Engineer: The target is the bacterial UPF0235 protein Pan54_28360: MGRLHLKVVPSSSRDQIVGWLGEALKIKVKAPPEKGKANASVIELIATKLNIPRESMSLISGETSPVKVIEIQGVDNPQLKQRVEDALNSI

The starting minibinder is: SPPKTYEEAVRHILKAWGVKDPDRVVRRIRRVVRRGGGPLEINRAVRQLLPELPSKTILYITDDVLDALEDFGIAIAQDEAAWARLKRRYLQ

Modelled complex:
């Protein structure tokens, strides 16, 4: 399994994987921060852009914080980094 | 609904970080922007108003504020080398 460290910006104009900010992947989502809406949008964006099944992902840290950690079954950290780099290069 | 101004976007950013009086911080950032301040001045202003937050958190907030300014076409002073150096120091 792998772990993806995120820094999330809610209420943005678009859903977007922006790039690395130190060790964290910077994510923009349109959803507001309240009521778990941003968390759901982050999961959906990662599933879509990194081609990772939603059911393999769980938010293990940062439910109410912009700094989050998602644990992903079936993909290790080197594979996650490669998927992120591929997604960033295709935008 | 998406923010219509950079100030609204900054307010949402600050709320996400749990800031209790985001409008006070927004007003300070507005003043820095109006005076032609850049990333270091914004970072200093946020740190002055939120001294309890870790330096790493203040840098994250500043970076998000800079994104909001860019998204809304707001010109600020550029000091990319000094700002990049500060981020490397505290975000690694």
């Amino acid at each position: 399994m792998g772990r993806l460290h995120l820094k999330v910006v809610p209420s943005s104009s678009r859903d977007q994987i922006v790039g690395w900010l130190g060790e964290a992947l910077k994510i923009k989502v349109k959803a507001p921060p309240e009521k778990g809406k941003a968390n759901a949008s982050v999961i959906e964006l990662i599933a879509t852009k990194l081609n990772i099944p939603r059911e393999s992902m769980s938010l293990i840290s940062g439910e109410t914080s912009p700094v989050k950690v998602i644990e992903i079954q079936g993909v290790d950290n080197p594979q996650l980094k490669q998927r992120v780099e591929d997604a960033l290069n295709s935008i | 609904s998406p923010p219509k101004t950079y100030e609204e976007a900054v307010r949402h950013i600050l709320k996400a970080w749990g800031v209790k009086d985001p409008d006070r911080v927004v007003r300070r950032i507005r003043r820095v922007v109006r005076r032609g301040g850049g990333p270091l001045e914004i970072n200093r202003a946020v740190r002055q108003l939120l001294p309890e937050l870790p330096s790493k958190t203040i840098l994250y907030i500043t970076d998000d504020v800079l994104d909001a300014l860019e998204d809304f076409g707001i010109a600020i002073a550029q000091d990319e080398a000094a700002w990049a150096r500060l981020k490397r120091r505290y975000l690694q």

Analyst: The structures and binding effects described here, however plausible, are computed rather than measured.

Engineer: Binder Trp17, in helix 1, rests against target Pro66 and Val67. What happens to binding with W17Y?

Analyst: Predicted binding improves greatly, making this mutant the running best. Tyrosine keeps only the target's Pro66, while binder Lys15 gains target Pro33. The smaller ring may let the helix settle better.

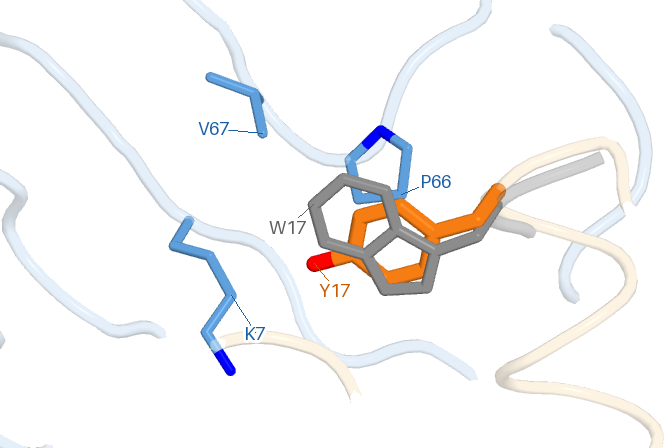
W17Y, with the old side chain gray, the new one orange, and target Lys7, Pro66 and Val67 blue. These views use one predicted model apiece and draw its polar contacts as dashes; the text follows the consensus of the predictions, so the two can differ.

Engineer: In helix 4, binder Asp63 forms salt bridges with target Lys7 and Lys26 and touches Leu21. Is binding better with D63W?

Analyst: No, it is predicted to be far worse. Tryptophan keeps target Leu21 and makes a backbone hydrogen bond with Lys26, but loses both bridges. Neighbouring binder aspartates gain bridges, apparently without compensating.

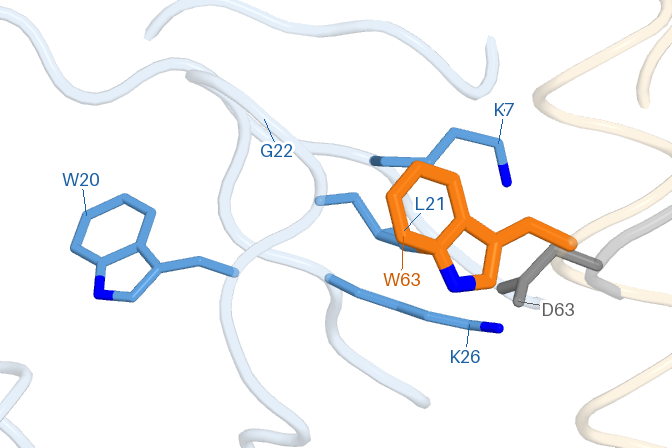
D63W beside target Lys7, Trp20, Leu21, Gly22 and Lys26.

Engineer: The binder's last residue, Gln92, has no steady target contact. Would Q92H be an upgrade?

Analyst: No, more of a wash in the predictions. Histidine only grazes target Gly22 and Glu23, probably too lightly to matter.

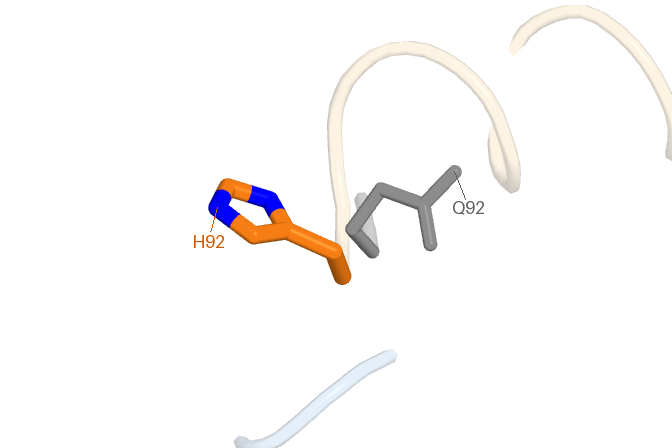
Q92H, with no target residue close enough to draw.

Engineer: Binder Asp71, in helix 4, just brushes target Lys28. How does D71N look for binding?

Analyst: Poor; predicted binding deteriorates. Asparagine brushes the same lysine, so contacts don't explain it. Losing the negative charge may weaken longer-range attraction.

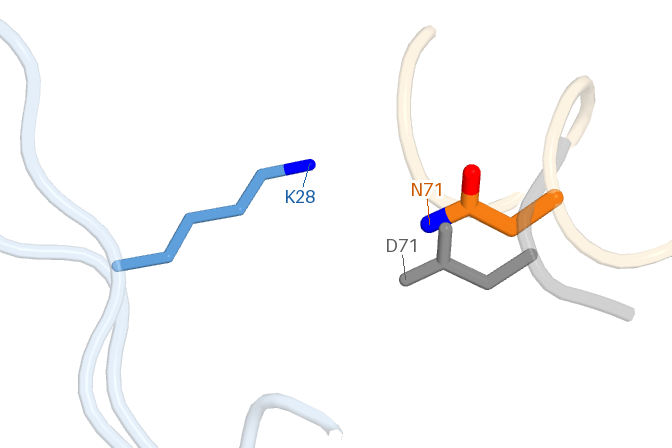
D71N beside target Lys28.

Engineer: In helix 1, binder His12 hydrogen-bonds to target Ser11 and lies against both it and Pro33. What happens with H12Y?

Analyst: Binding is expected to deteriorate. Tyrosine hardly reaches target Ser11, and binder Lys15 also loses target Pro33. The longer side chain probably cannot reproduce histidine's hydrogen-bond geometry.

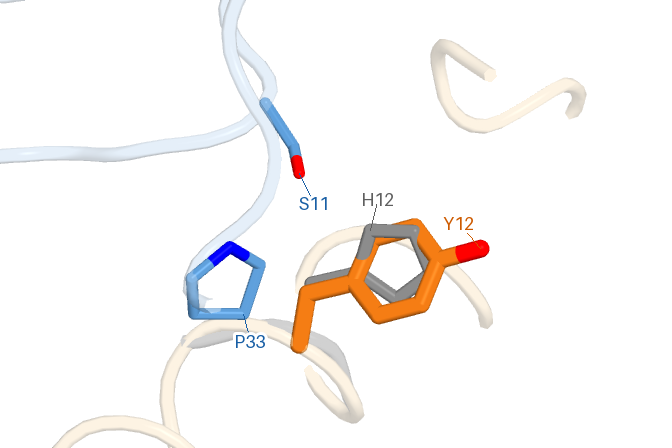
H12Y beside target Ser11 and Pro33.

Engineer: Binder Asp67, in helix 4, bridges to target Lys26 and Lys28, also leaning on the latter. Is binding better with D67A?

Analyst: No, modelled binding is worse. Alanine only skims those lysines. Binder Ala16 gains target Pro66, while binder Lys15 loses target Pro33. Removing the lysines' polar partner is the likely cost.

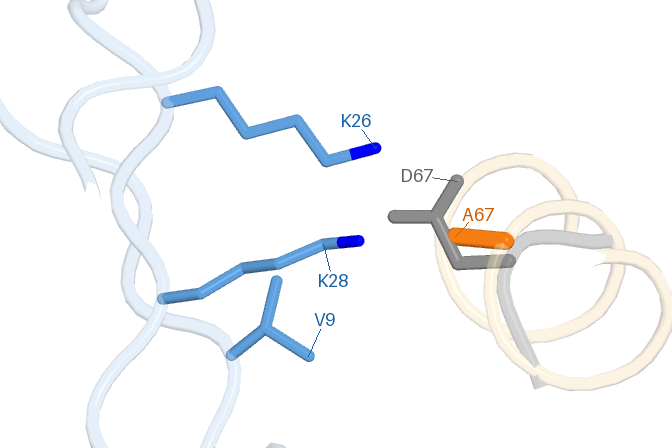
D67A beside target Val9, Lys26 and Lys28.

Engineer: Suppose H12Q replaces the binder histidine that engages target Ser11 and Pro33. Would that be an upgrade?

Analyst: No, a predicted downgrade. Glutamine scarcely meets target Ser11, and binder Lys15 again loses target Pro33. With tyrosine also falling short, histidine's particular shape seems to matter beyond its ability to hydrogen-bond.

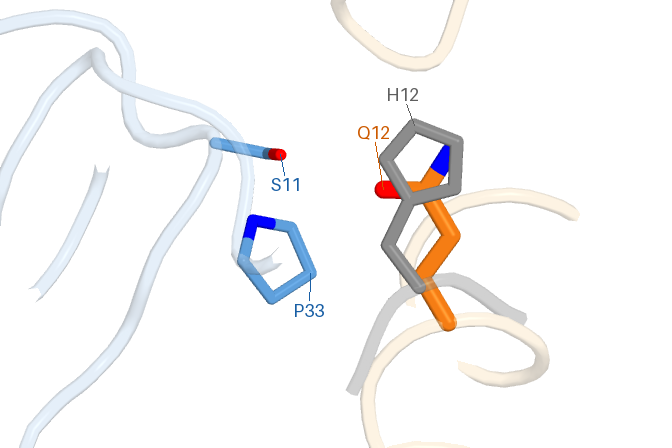
H12Q beside target Ser11 and Pro33.

Engineer: Binder Ala16, in helix 1, nestles against target Pro10 and Pro33. How does A16E look?

Analyst: Poor; computed binding weakens. Glutamate keeps both prolines, but binder Pro3 and His12 lose target Ser11, hydrogen bond included. A charge beside these nonpolar rings may disturb the local fit.

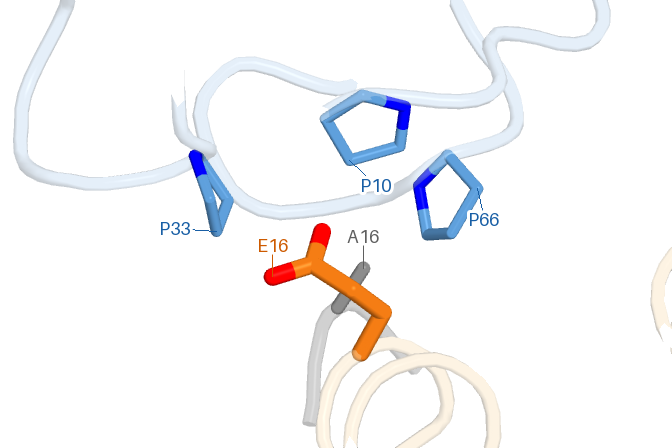
A16E beside target Pro10, Pro33 and Pro66.

Engineer: In helix 5, binder Leu91 sits against target Leu21. What happens with L91F?

Analyst: Predicted binding deteriorates. Phenylalanine keeps target Leu21 and adds Gly22, so the contacts offer no clear reason. Perhaps a flat ring fits less comfortably than leucine.

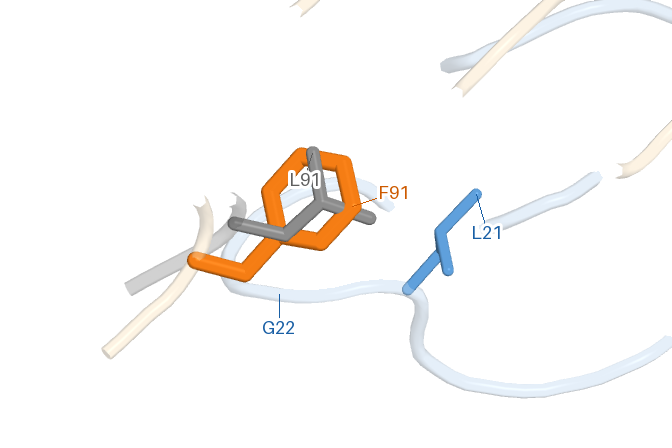
L91F beside target Leu21 and Gly22.

Engineer: Binder Asp63 pairs with target Lys7 and Lys26, and shares target Leu21 with binder Leu91. Is binding better with D63E and L91H together?

Analyst: No, far worse by prediction. Glutamate loses both bridges and only grazes target Leu21, which histidine still contacts. Binder Lys15 loses target Pro33. The longer acid may misplace its charge, but the swaps' effects cannot be separated.

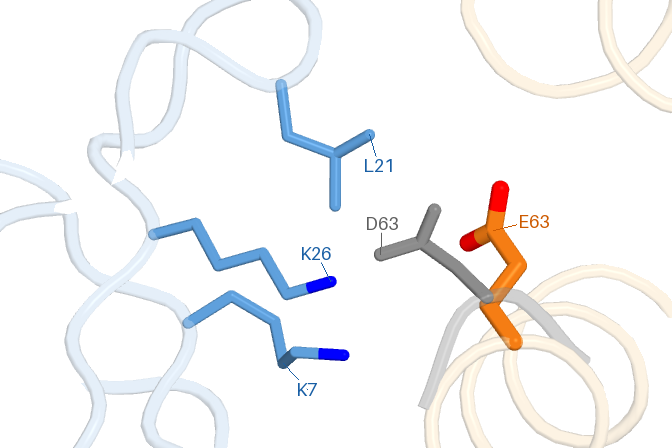
D63E beside target Lys7, Leu21 and Lys26.

Engineer: Suppose L91A trims the binder leucine resting on target Leu21. Is that an upgrade?

Analyst: No, an expected downgrade. Alanine makes only glancing contact with target Leu21, Gly22 and Glu23. Taken with phenylalanine, this suggests leucine's size and shape suit the spot.

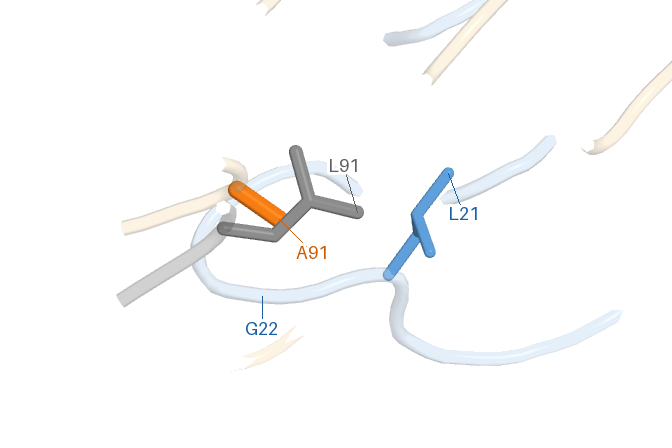
L91A beside target Leu21 and Gly22.

Engineer: Binder Asp64, in helix 4, touches target Lys7 and Val9, forming a salt bridge with the lysine. How does D64S look?

Analyst: Promising: predicted binding improves, and this swap joins W17Y in the running best. Serine hydrogen-bonds to target Lys7 and keeps Val9. Binder Ala16 trades target Pro10 for Pro66, binder Lys15 loses target Pro33, and binder Asp67 loses its bridge to target Lys28. The contacts don't readily explain the gain, though a small neutral group may be easier to bury beside valine.

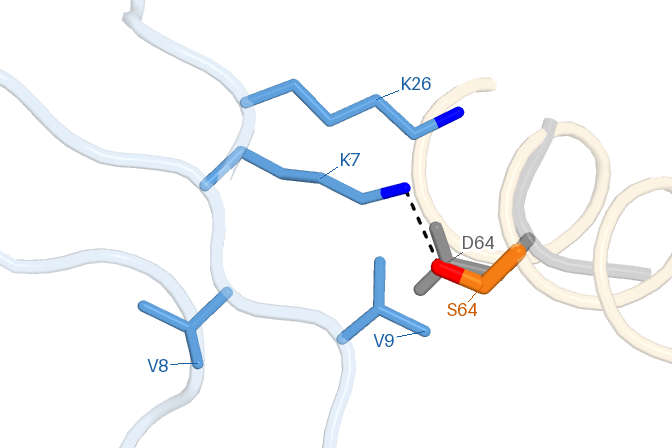
D64S beside target Lys7, Val8, Val9 and Lys26.

Engineer: In binder helix 5, Trp83 has no steady target contact and Lys87 brushes target Leu21. What happens with W83R plus K87Y?

Analyst: Modelled binding deteriorates. Tyrosine settles on target Leu21, binder Leu91 gains target Gly22, and binder Asp67 regains its bridge to target Lys28. However, arginine approaches target Lys26, and binder His12 loses packing against target Ser11. Repulsion between the positive charges may outweigh the gains, though neither swap is isolated.

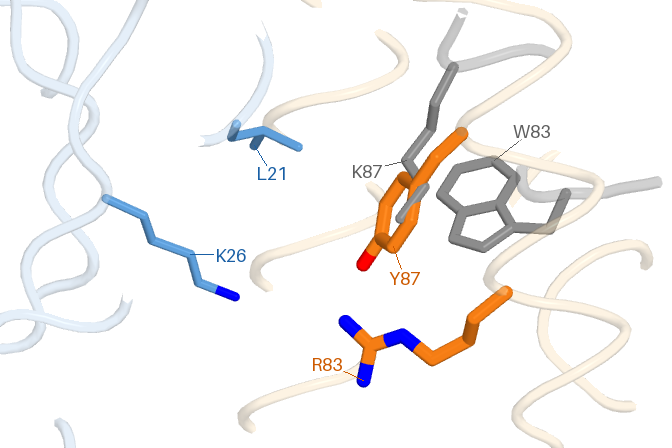
W83R and K87Y beside target Leu21 and Lys26.

Engineer: Binder Asp63 still bridges target Lys7 and Lys26 and touches Leu21. Is binding better with D63Y?

Analyst: No, it is predicted to be far worse. This mutant cannot be placed reliably on the target, so its contacts are unknown. Every replacement here is consistent with a need for a short acid.

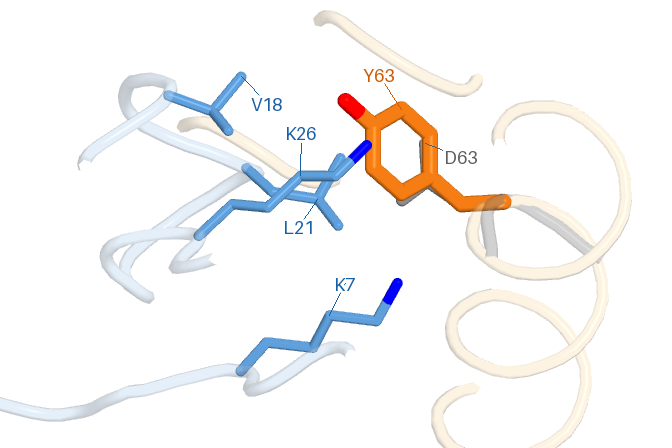
D63Y laid onto the earlier design's pose, beside target Lys7, Val18, Leu21 and Lys26.

Engineer: Binder Glu80, in helix 5, makes no lasting contact with the target. Would E80R be an upgrade?

Analyst: No, predicted binding stays about level. Arginine finds no steady partner either, which probably explains why reversing the charge matters so little.

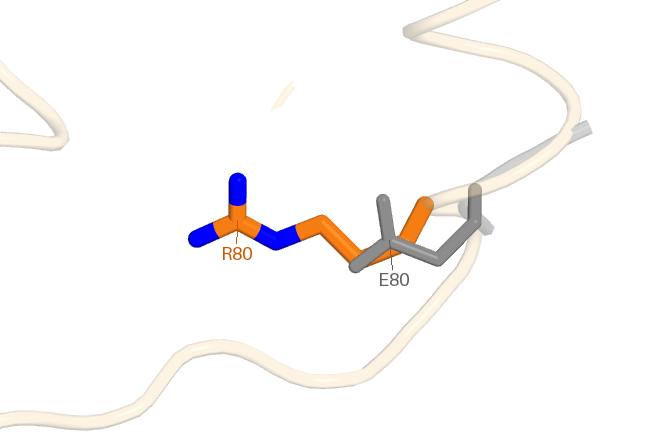
E80R, with no target residue near enough to draw.

Engineer: The binder's terminal Gln92 now grazes target Glu23. How does Q92L look?

Analyst: Unremarkable, with computed binding about unchanged. Leucine lies against target Gly22, but a chain end may be too mobile to profit.

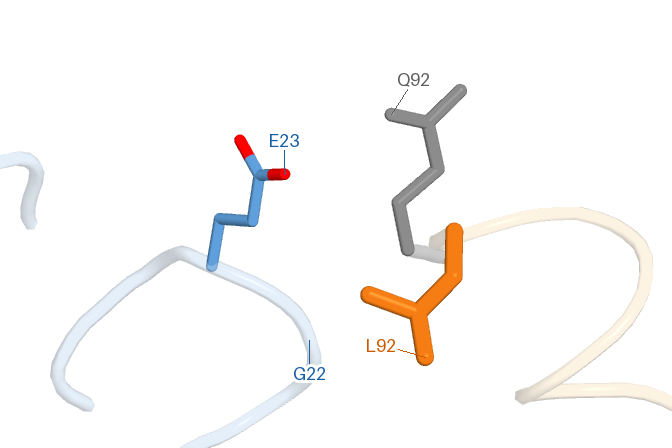
Q92L beside target Gly22 and Glu23.

Engineer: Binder Tyr60, in helix 4, contacts target Lys7, Leu21 and Val67, with a backbone hydrogen bond to that lysine. What happens with Y60E?

Analyst: Binding is predicted to deteriorate. The backbone bond survives, but the ring's packing disappears. Binder Ile13 gains target Val9, while binder Asp67 stops leaning on target Lys28. This patch seems to prefer nonpolar bulk over another acid.

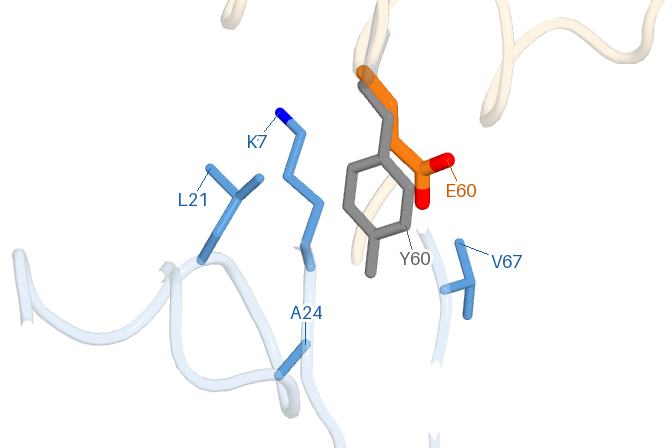
Y60E beside target Lys7, Leu21, Ala24 and Val67.

Engineer: Binder Ala16 touches target Pro66, while binder Asp67 bridges to target Lys26 and rests on Lys28. Is binding better with A16F and D67S?

Analyst: Yes, predicted binding is better, and this mutant becomes the running best. Phenylalanine reaches target Val8, Pro10, Pro33, Ser65 and Pro66. Serine hydrogen-bonds to target Lys26, and binder Ile13 gains target Pro10. The ring plausibly fills a mostly nonpolar hollow while serine preserves a polar link, but neither earns the credit alone.

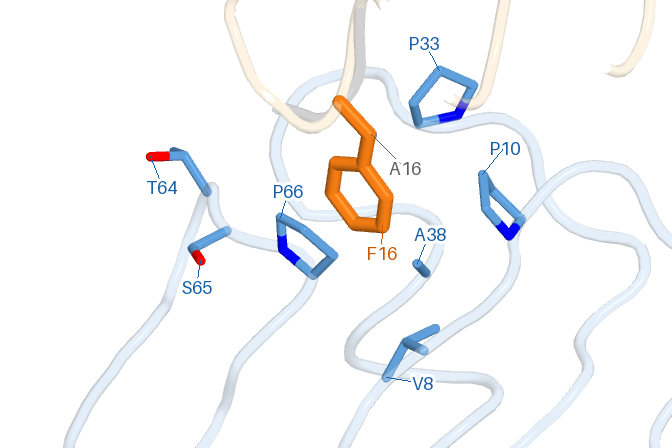
A16F among target Val8, Pro10, Pro33, Ala38, Thr64, Ser65 and Pro66.

Engineer: Which design is best overall?

Analyst: The one carrying A16F, W17Y, D64S and D67S. It is predicted to bind far better than the start, with a confidently modelled interface: SPPKTYEEAVRHILKFYGVKDPDRVVRRIRRVVRRGGGPLEINRAVRQLLPELPSKTILYITDSVLSALEDFGIAIAQDEAAWARLKRRYLQ

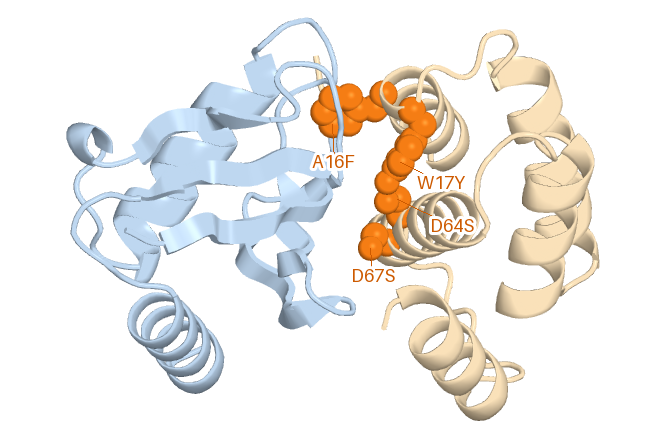
The final complex, with the target pale blue, the binder pale orange and side chains that differ from the start as orange spheres.

Engineer: What does this target want from a binder?

Analyst: On binder helix 1, the predictions favor rings against the target's prolines: Tyr17, and Phe16, seen only together with Ser67. They also favor keeping binder His12 for its hydrogen bond to target Ser11.

On binder helix 4, they favor Tyr60 for packing and, above all, the short acid Asp63 pairing with target Lys7 and Lys26. Binder Asp71 is best left acidic; in the final model it bridges to target Lys28 and hydrogen-bonds to Ser13. Small, polar serines suit binder positions 64 and 67, and leucine at 91 suits target Leu21.

The predictions discourage replacing binder Asp63 or His12, putting glutamate at 16 or 60, trimming 67 to alanine, resizing 91 and, more tentatively, placing positive charge near target Lys26. The swaps at binder positions 80 and 92 make little predicted difference.